# Shaping an antibody against a response regulator

An arginine on one helix of the target, a response regulator from Oligoflexus, meets loops from both chains of the starting antibody Fv. Beside it lie a hydrophobic patch, several glutamates and a proline-containing loop.

Target sequence: MLNHPHKVVIVDDEEEVLEVIAEVVKRLFGDRVDVVAFSSSEETWEYVQHNEVRLVLSDLHLPRIHGLDLVRQIIGLNRGIQVVAITGDRSCSAAFECFMNGVHGYITKPATMQKIQDTVGQCLSHLDYWKRIIESMQEI

Starting design: VH: EVQLLESGGGLVQPGGSLRLSCAASGFTLSGKSLSWVRQAPGKGLEWVSAILASGAFIYYADSVKGRFTISRDNSKNTLYLQMNSLRAEDTAVYYCAKIRLGSFSFDFWGQGTLVTVSS VL: DIQMTQSPSSLSASVGDRVTITCRASQSINSYLNWYQQKPGKAPKLLIYAASSLQSGVPSRFSGSGSGTDFTLTISSLQPEDFATYYCQQALLPPFTFGQGTKVEIK

A model of the two together, with the target as the first chain:
């Protein structure tokens, strides 16, 4: 089952950045989301393995683990988890590598409210659509 | 002791440029959220620009978008406002302020620096 | 942009009076509303954050209330040092627009 509010995991090793992104997401999406924030890839991986998470916002440059490795692990769970990169890396090669690995969105810092609204909003609407479809089939 | 100190104001002709500085002491600017707010003589407060966290988000009021650039130099613990294509209506006292996350309130303000744009 | 409208634009009051200033947002901002005091020649000072939370060091005679679009700053018993201009500021999301201000003058 796809639960509501949608659990949104945010990972960034800079505490103030993590706090601001979390506040922006909470304010844009309100009661549609339940935000959980982590400053380490290790905590993020542990949480995602043991909890229902369908959306992750991840920085690409995390200590000790290349951020794309974390993204590959999460997508590799095959649980329908959408990953959006939100990162200072503006290189075309990083963005293309994210695309090739199935990353669902790529937001460069500094971000805009519109880019967060559009990219994350599309991910949440995708989850809401499938929740409705699956639930309608279970009402036989 | 926490202090924000603006400098770099002065008289400039229309179309000119000026860079304002806001030096922090008693705390580290790196990673902090900061704003510029201005006040024309005898008028109310007008929000100008903000840089949130380490530059995760940067915003400008429509009245200055494309002409002003907010930035910081962490090695100098200083916030900047680069003002280009200045107009008479940019005449104001310019304050820098620290943003408290959670409330997005301006909980600490500098003393201000006057910018006058006139022929 | 979210427009912030303060009322009244100015008022005259005596020491000891109860003073009420209102602020109206053009759309719901939930409780993301801050209040500031500014005295002539000085930088603004934060009074109230998140609609009703009192900033540290601000006297308890100041209070804020409201949510959604309508907000109120109240001074329960006006003191000589409270003659100033008061501003509201929406803090839901940038742009962080201010109201036009309310000047409180001695009668």
């Amino acid at each position: 089952m796809l639960n509501h509010p949608h659990k949104v995991v945010i990972v960034d090793d800079e505490e103030e950045v993590l706090e601001v992104i979390a506040e922006v997401v909470k304010r844009l999406f309100g009661d549609r989301v339940d935000v959980v924030a982590f400053s380490s890839s290790e905590e993020t991986w542990e949480y995602v393995q043991h909890n229902e998470v369908r959306l992750v916002l991840s920085d690409l440059h995390l200590p000790r683990i290349h951020g794309l490795d974390l993204v590959r692990q999460i997508i590799g769970l095959n649980r329908g988890i959408q990953v959006v990169a939100i990162t200072g890396d503006r290189s075309c090669s990083a963005a293309f590598e994210c695309f090739m690995n199935g990353v669902h969105g790529y937001i460069t810092k500094p971000a805009t409210m519109q880019k967060i609204q559009d990219t994350v909003g599309q991910c949440l609407s995708h989850l809401d659509y499938w929740k409705r479809i699956i639930e309608s089939m279970q009402e036989i | 002791e926490v202090q924000l100190l603006e400098s770099g104001g002065g008289l400039v002709q229309p179309g000119g440029s000026l860079r304002l500085s806001c030096a922090a002491s008693g705390f580290t600017l790196s990673g902090k959220s900061l704003s510029w707010v201005r006040q024309a003589p005898g008028k109310g407060l007008e929000w100008v620009s903000a840089i949130l966290a380490s530059g995760a988000f940067i915003y400008y009021a429509d009245s200055v978008k494309g002409r002003f650039t907010i930035s910081r130099d962490n090695s100098k613990n200083t916030l900047y406002l680069q003002m280009n294509s200045l107009r008479a209506e940019d005449t104001a006292v310019y304050y820098c302020a620290k943003i408290r996350l959670g409330s997005f309130s301006f909980d600490f303000w500098g003393q201000g620096t006057l910018v006058t744009v006139s022929s | 942009d979210i427009q912030m409208t303060q009322s009244p634009s100015s008022l005259s009051a005596s020491v000891g009076d109860r003073v009420t200033i209102t602020c109206r947002a053009s759309q719901s901002i939930n409780s993301y509303l801050n209040w500031y005091q500014q005295k002539p020649g000085k930088a603004p000072k934060l009074l109230i954050y998140a609609a009703s939370s009192l900033q540290s060091g601000v006297p308890s005679r100041f209070s804020g209330s409201g949510s959604g679009t309508d907000f109120t700053l109240t001074i329960s018993s006006l003191q000589p040092e409270d003659f100033a201009t008061y501003y509201c500021q929406q803090a839901l999301l940038p742009p962080f627009t201010f109201g036009q201000g309310t000047k409180v003058e001695i009668k």

Every structure and outcome here comes from computation, with no binding measured. Numbering runs sequentially along each chain. Antibody residues are marked heavy or light, and all others belong to the target. Each trial is compared with the reference, the best design so far.

## 1. Heavy S33P

Would dropping heavy S33P from the panel mean missing a better binder?

No, predicted binding declines. Heavy Ser33 in CDR-H1 only brushes Val20, and proline makes no steady contact. The salt bridge from heavy Lys32 to Glu16 disappears, as does the hydrogen bond from heavy Ser54 to Glu14. Proline's rigid backbone may displace these polar partners.

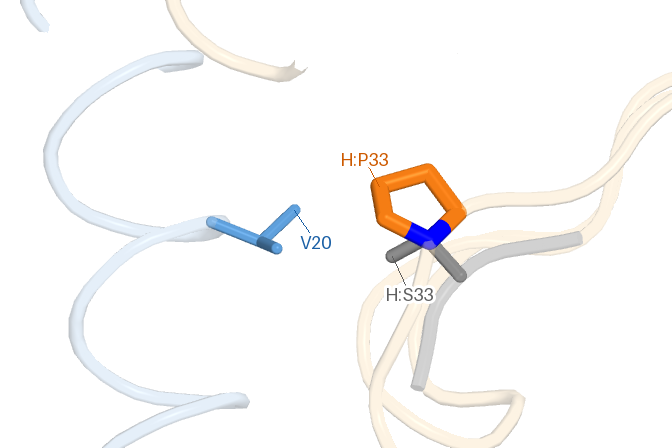
Heavy S33P near Val20, with the old side chain gray, the new one orange and target residues blue. Throughout, dashed lines are the polar contacts of just the one model drawn; the text goes by what most predictions agree on, which may be fewer bonds.

## 2. Heavy K32Y

What does heavy K32Y do to affinity for the target?

It sharply reduces predicted affinity. Heavy Lys32 pairs its positive charge with Glu16, whereas the neutral tyrosine just grazes that glutamate. The heavy Ser54 bond to Glu14 also goes. This acidic edge seems to favor an opposite charge over an aromatic ring.

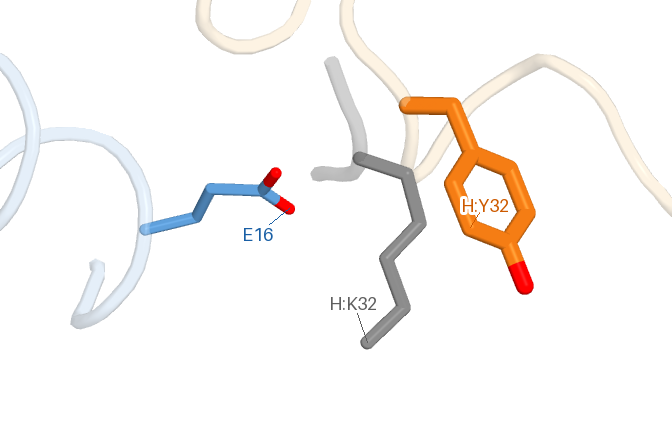
Heavy K32Y beside Glu16.

## 3. Heavy L101F

Could heavy L101F strengthen the hold on the target?

No, modelled binding falls steeply. Heavy Leu101 in CDR-H3 rests against Glu16, Glu19 and Val20, while phenylalanine trades Glu16 for Glu23. Heavy Ile58 gains a backbone hydrogen bond with Ala111, but heavy Ser54 loses Glu14. The larger ring may shift how the antibody sits.

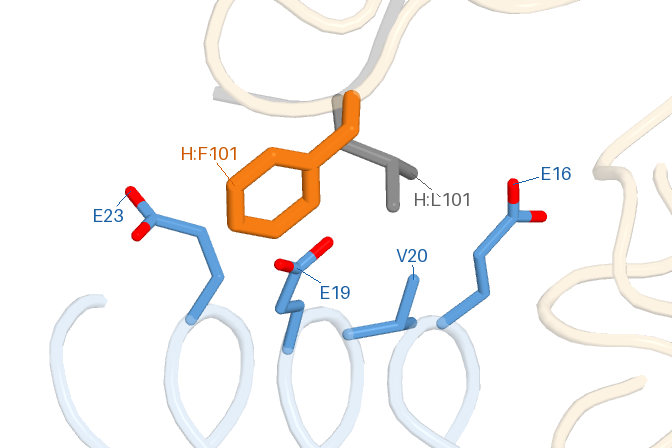
Heavy L101F among Glu16, Glu19, Val20 and Glu23.

## 4. Heavy A56Y and light P94Y

Should I expect heavy A56Y with light P94Y to boost binding?

No, expect a large decline. In the reference, heavy Ala56 forms a backbone hydrogen bond with Ala111, and light Pro94 lies against Met113. The variant cannot be placed reliably on the target. Crowding is plausible, but either tyrosine could be responsible.

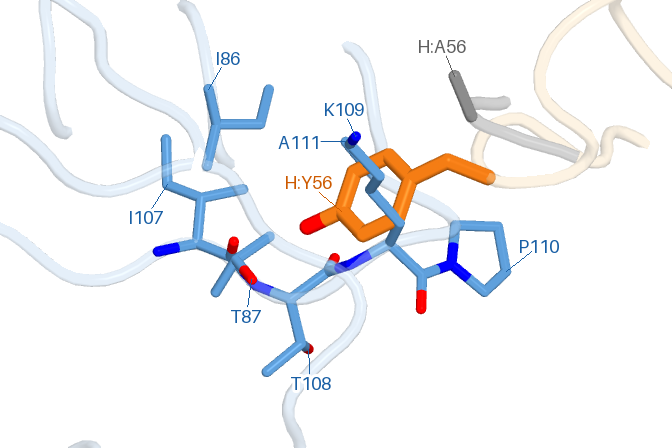
Heavy A56Y laid onto the earlier design's pose, near Ile86, Thr87 and Ile107 through Ala111.

## 5. Heavy S103W

True or false: heavy S103W would raise affinity.

False; computed affinity drops a long way. Heavy Ser103 in CDR-H3 makes only glancing contact with Arg27. Tryptophan can stack against arginine, but here the model finds no dependable binding position. Perhaps the loop has no room for it.

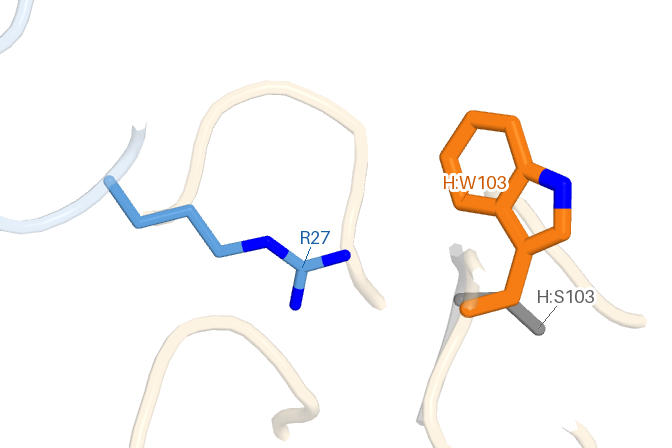
Heavy S103W near Arg27.

## 6. Heavy S54K, I58Q and F104W

Is combining heavy S54K, I58Q and F104W bad news for binding?

Yes, predicted binding suffers badly. In the reference, heavy Ser54 bonds to Glu14, heavy Ile58 leans on Pro110 and heavy Phe104 meets Arg27. The variant's placement is too uncertain to read new contacts, and no single mutation can be blamed.

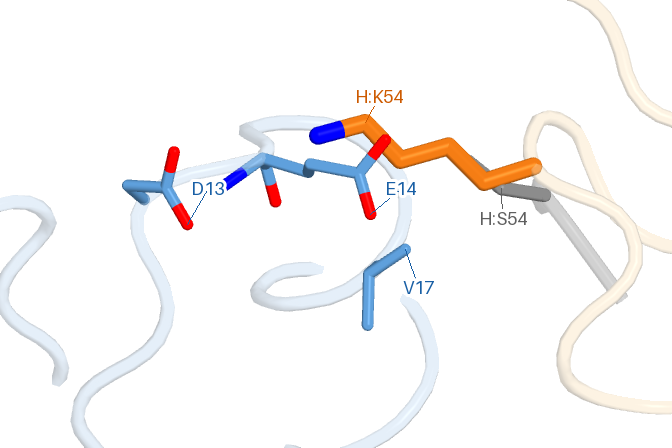
Heavy S54K laid onto the earlier design's pose, near Asp13, Glu14 and Val17.

## 7. Heavy L52F

Would leaving out heavy L52F mean missing a better binder?

Yes, keep it; it is predicted to bind better. Both side chains at this CDR-H2 position contact Val20, though the ring may cover that hydrophobic surface more fully. Heavy Phe104 now reaches Glu23, while heavy Ala53 eases off Val20. This variant becomes the reference.

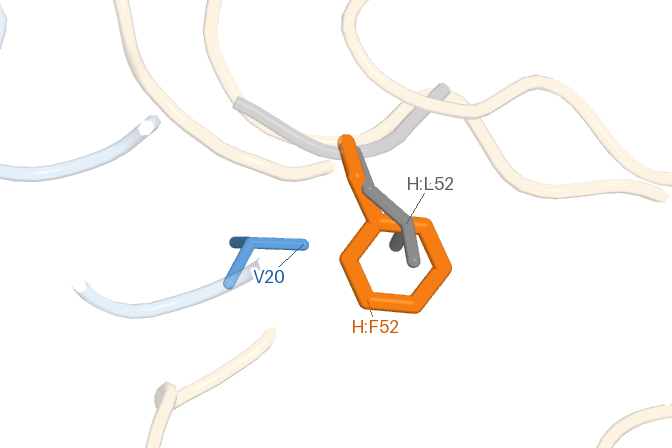
Heavy L52F against Val20.

## 8. Heavy G31P

A basic question: what does heavy G31P do to affinity?

It leaves predicted affinity about level. Heavy Gly31 in CDR-H1 skims Glu16, and proline settles more firmly against it. The added contact brings no clear benefit, so the reference stays.

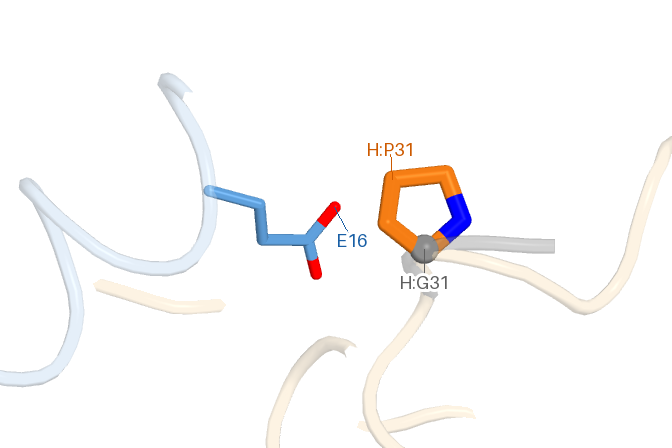
Heavy G31P beside Glu16.

## 9. Heavy A53G, G55D and F104W

Could heavy A53G, G55D and F104W together tighten binding?

Yes, the model favors them. Heavy Trp104 keeps the phenylalanine's contacts with Glu23 and Arg27, extends to Val24 and Met113, and hydrogen-bonds to Glu23, which phenylalanine's ring cannot do. The backbone of heavy Gly102 also bonds to Glu23.

Heavy Gly53 loosens contact with Glu16 and Val17, heavy Asp55 remains at the fringe of Lys109 and Pro110, and heavy Tyr59 loses its bond to the Met113 backbone. Tryptophan offers a plausible explanation, but its effect is not isolated. All three mutations enter the reference.

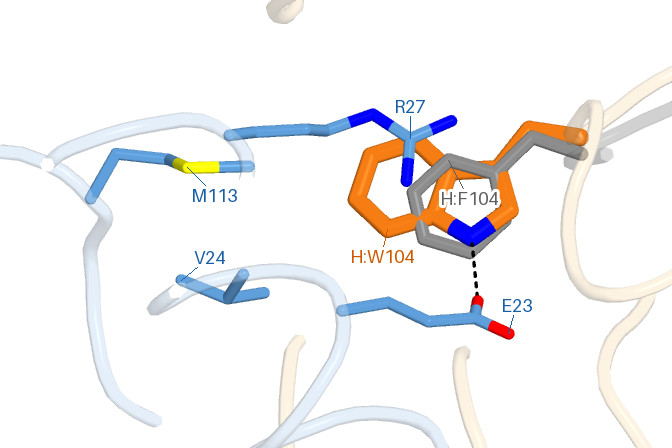
Heavy F104W among Glu23, Val24, Arg27 and Met113.

## 10. Heavy G53M

Should I expect heavy G53M to improve binding?

No, a steep decline is predicted. Methionine presses against Glu16, Val17 and Val20, which glycine only brushes. However, heavy Lys32 loses its salt bridge, heavy Ser54 loses Glu14 and heavy Gly102 loses Glu23. The long side chain probably props the loops away from the helix.

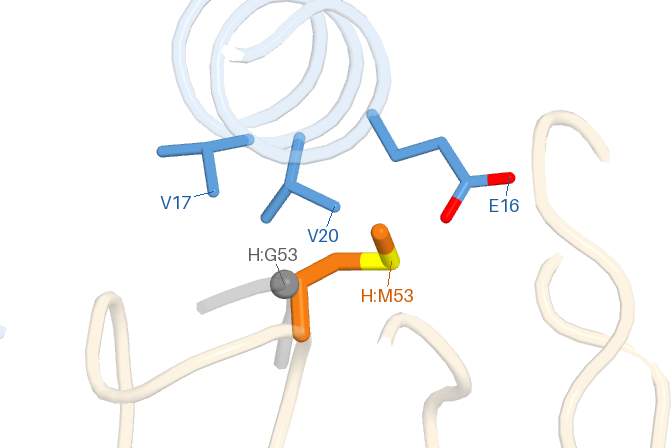
Heavy G53M against Glu16, Val17 and Val20.

## 11. Heavy D55T and F57Y

True or false: heavy D55T with F57Y would increase affinity.

False; modelled affinity is much lower. Heavy Phe57 nestles among Val20, Ile21, Val24, Ala111, Thr112 and Ile116. Tyrosine gains Val17 but gives up Val24 and Thr112, and heavy Thr55 loses the aspartate's faint contact with Lys109. Heavy Gly102 and heavy Trp104 stop bonding to Glu23, and the latter leaves Met113. A hydroxyl may suit this greasy pocket poorly, though the threonine could contribute.

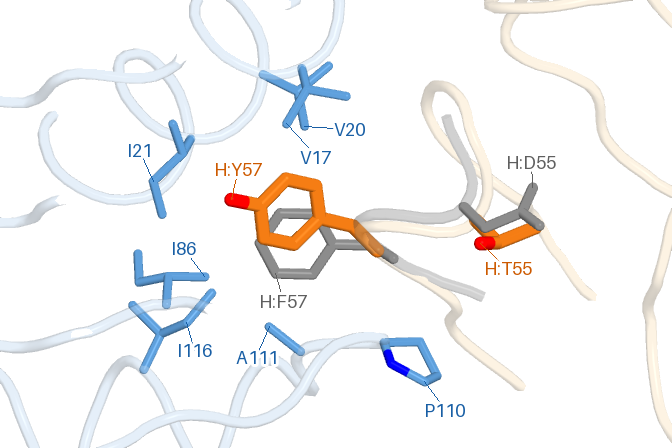
Heavy F57Y and D55T near Val17, Val20, Ile21, Ile86, Pro110, Ala111 and Ile116.

## 12. Heavy S33L, F57W and W104F

Frankly, do heavy S33L, F57W and W104F spell trouble for binding?

Yes, predicted binding weakens greatly. Heavy Leu33 contacts Val20 but lacks the backbone bond that serine makes to Glu16 in this reference. Heavy Trp57 loses Val20, Val24 and Thr112, and heavy Phe104 retains only Arg27. Heavy Tyr59 gains Thr112, but the Glu16 salt bridge and the bonds to Glu23 vanish. Any of the mutations could drive the loss.

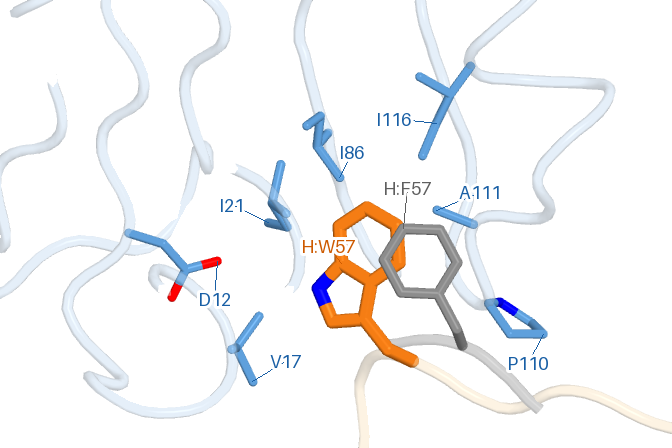
Heavy F57W near Asp12, Val17, Ile21, Ile86, Pro110, Ala111 and Ile116.

## 13. Heavy G31P and Y59H

If I drop heavy G31P with Y59H, do I miss a better binder?

Yes, computed binding improves. Heavy Pro31 again rests on Glu16. Where heavy Tyr59 merely grazes the target loop, the smaller histidine sits against Thr112 and restores a hydrogen bond to the Met113 backbone. Heavy Ile58 adds a backbone bond with Ala111. Proline alone is neutral in trial 8, which points toward histidine, although that background differs. Both mutations join the reference.

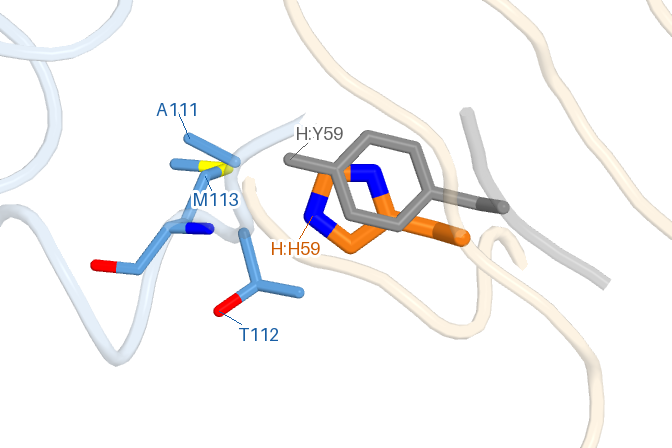
Heavy Y59H beside Ala111, Thr112 and Met113.

## 14. Heavy I58R and light Y32I

What do heavy I58R and light Y32I do to affinity?

They leave it about the same in the prediction. Heavy Arg58 preserves both the Pro110 contact and the Ala111 bond, which needs only backbone atoms. Light Ile32 in CDR-L1 lies against Arg27 as tyrosine does, and heavy Asp55 moves closer to Pro110. Both positions appear tolerant, at least together, and the reference is unchanged.

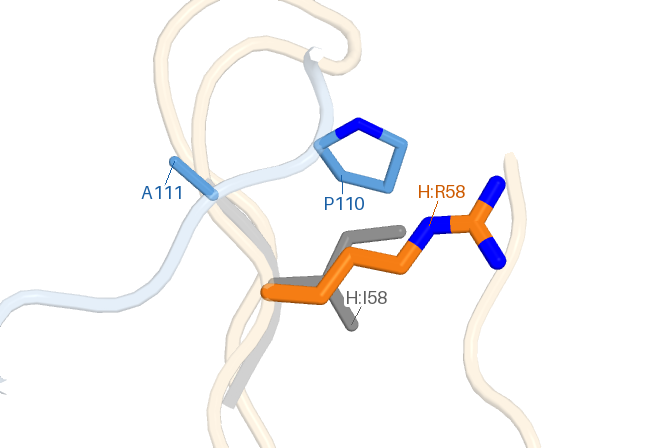
Heavy I58R beside Pro110 and Ala111.

## 15. Heavy W104N

Could heavy W104N boost binding?

No, expected binding drops sharply. Asparagine only skims Arg27, giving up tryptophan's contacts with Glu23, Val24 and Met113. Heavy Gly102 also loses Glu23, and a new contact between light Leu93 and Arg27 does not compensate. A small polar side chain apparently cannot replace the broad ring.

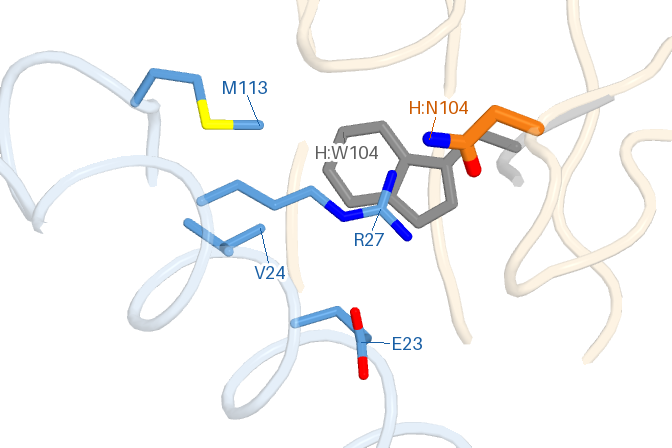
Heavy W104N among Glu23, Val24, Arg27 and Met113.

## What this target favors

The best design comes from trial 13 and carries heavy G31P, L52F, A53G, G55D, Y59H and F104W. It has a confidently modelled interface and is predicted to bind far better than the start.

Final design: VH: EVQLLESGGGLVQPGGSLRLSCAASGFTLSPKSLSWVRQAPGKGLEWVSAIFGSDAFIHYADSVKGRFTISRDNSKNTLYLQMNSLRAEDTAVYYCAKIRLGSWSFDFWGQGTLVTVSS VL: DIQMTQSPSSLSASVGDRVTITCRASQSINSYLNWYQQKPGKAPKLLIYAASSLQSGVPSRFSGSGSGTDFTLTISSLQPEDFATYYCQQALLPPFTFGQGTKVEIK

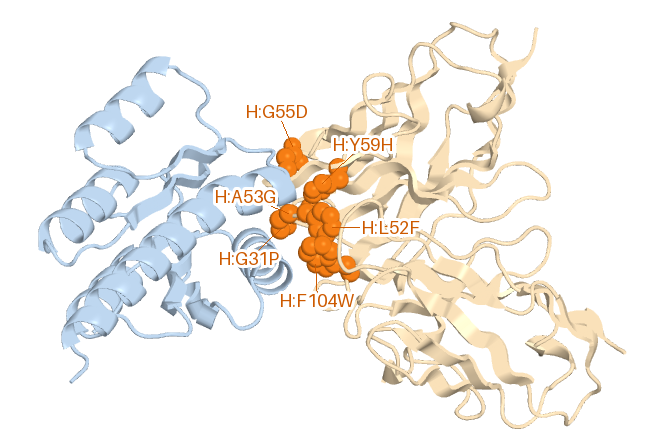
The whole final complex, with the target pale blue, the binder pale orange and side chains that differ from the start as orange spheres.

The predictions favor an aromatic core: heavy Phe52 over Val20, heavy Phe57 in the hydrophobic pocket, and heavy Trp104 spanning Glu23, Val24, Arg27 and Met113. Along the acidic edge, they favor positive heavy Lys32 at Glu16, small polar heavy Ser54 at Glu14, and leucine at heavy 101.

Backbone hydrogen bonds complete the modelled interface. Heavy Ala56 and heavy Ile58 pair with Ala111, and heavy His59 reaches the Met113 main chain. The backbones of heavy Gly102, light Ala91 and light Leu92 hold Arg27.

The predictions argue against proline at heavy 33, bulk at heavy 53 or 103, and a small polar residue at heavy 104. Tyrosine and tryptophan at heavy 57 also look unfavorable, though each appears only alongside other mutations. Above all, they discourage extra packing that costs the polar contacts with Glu14, Glu16 and Glu23.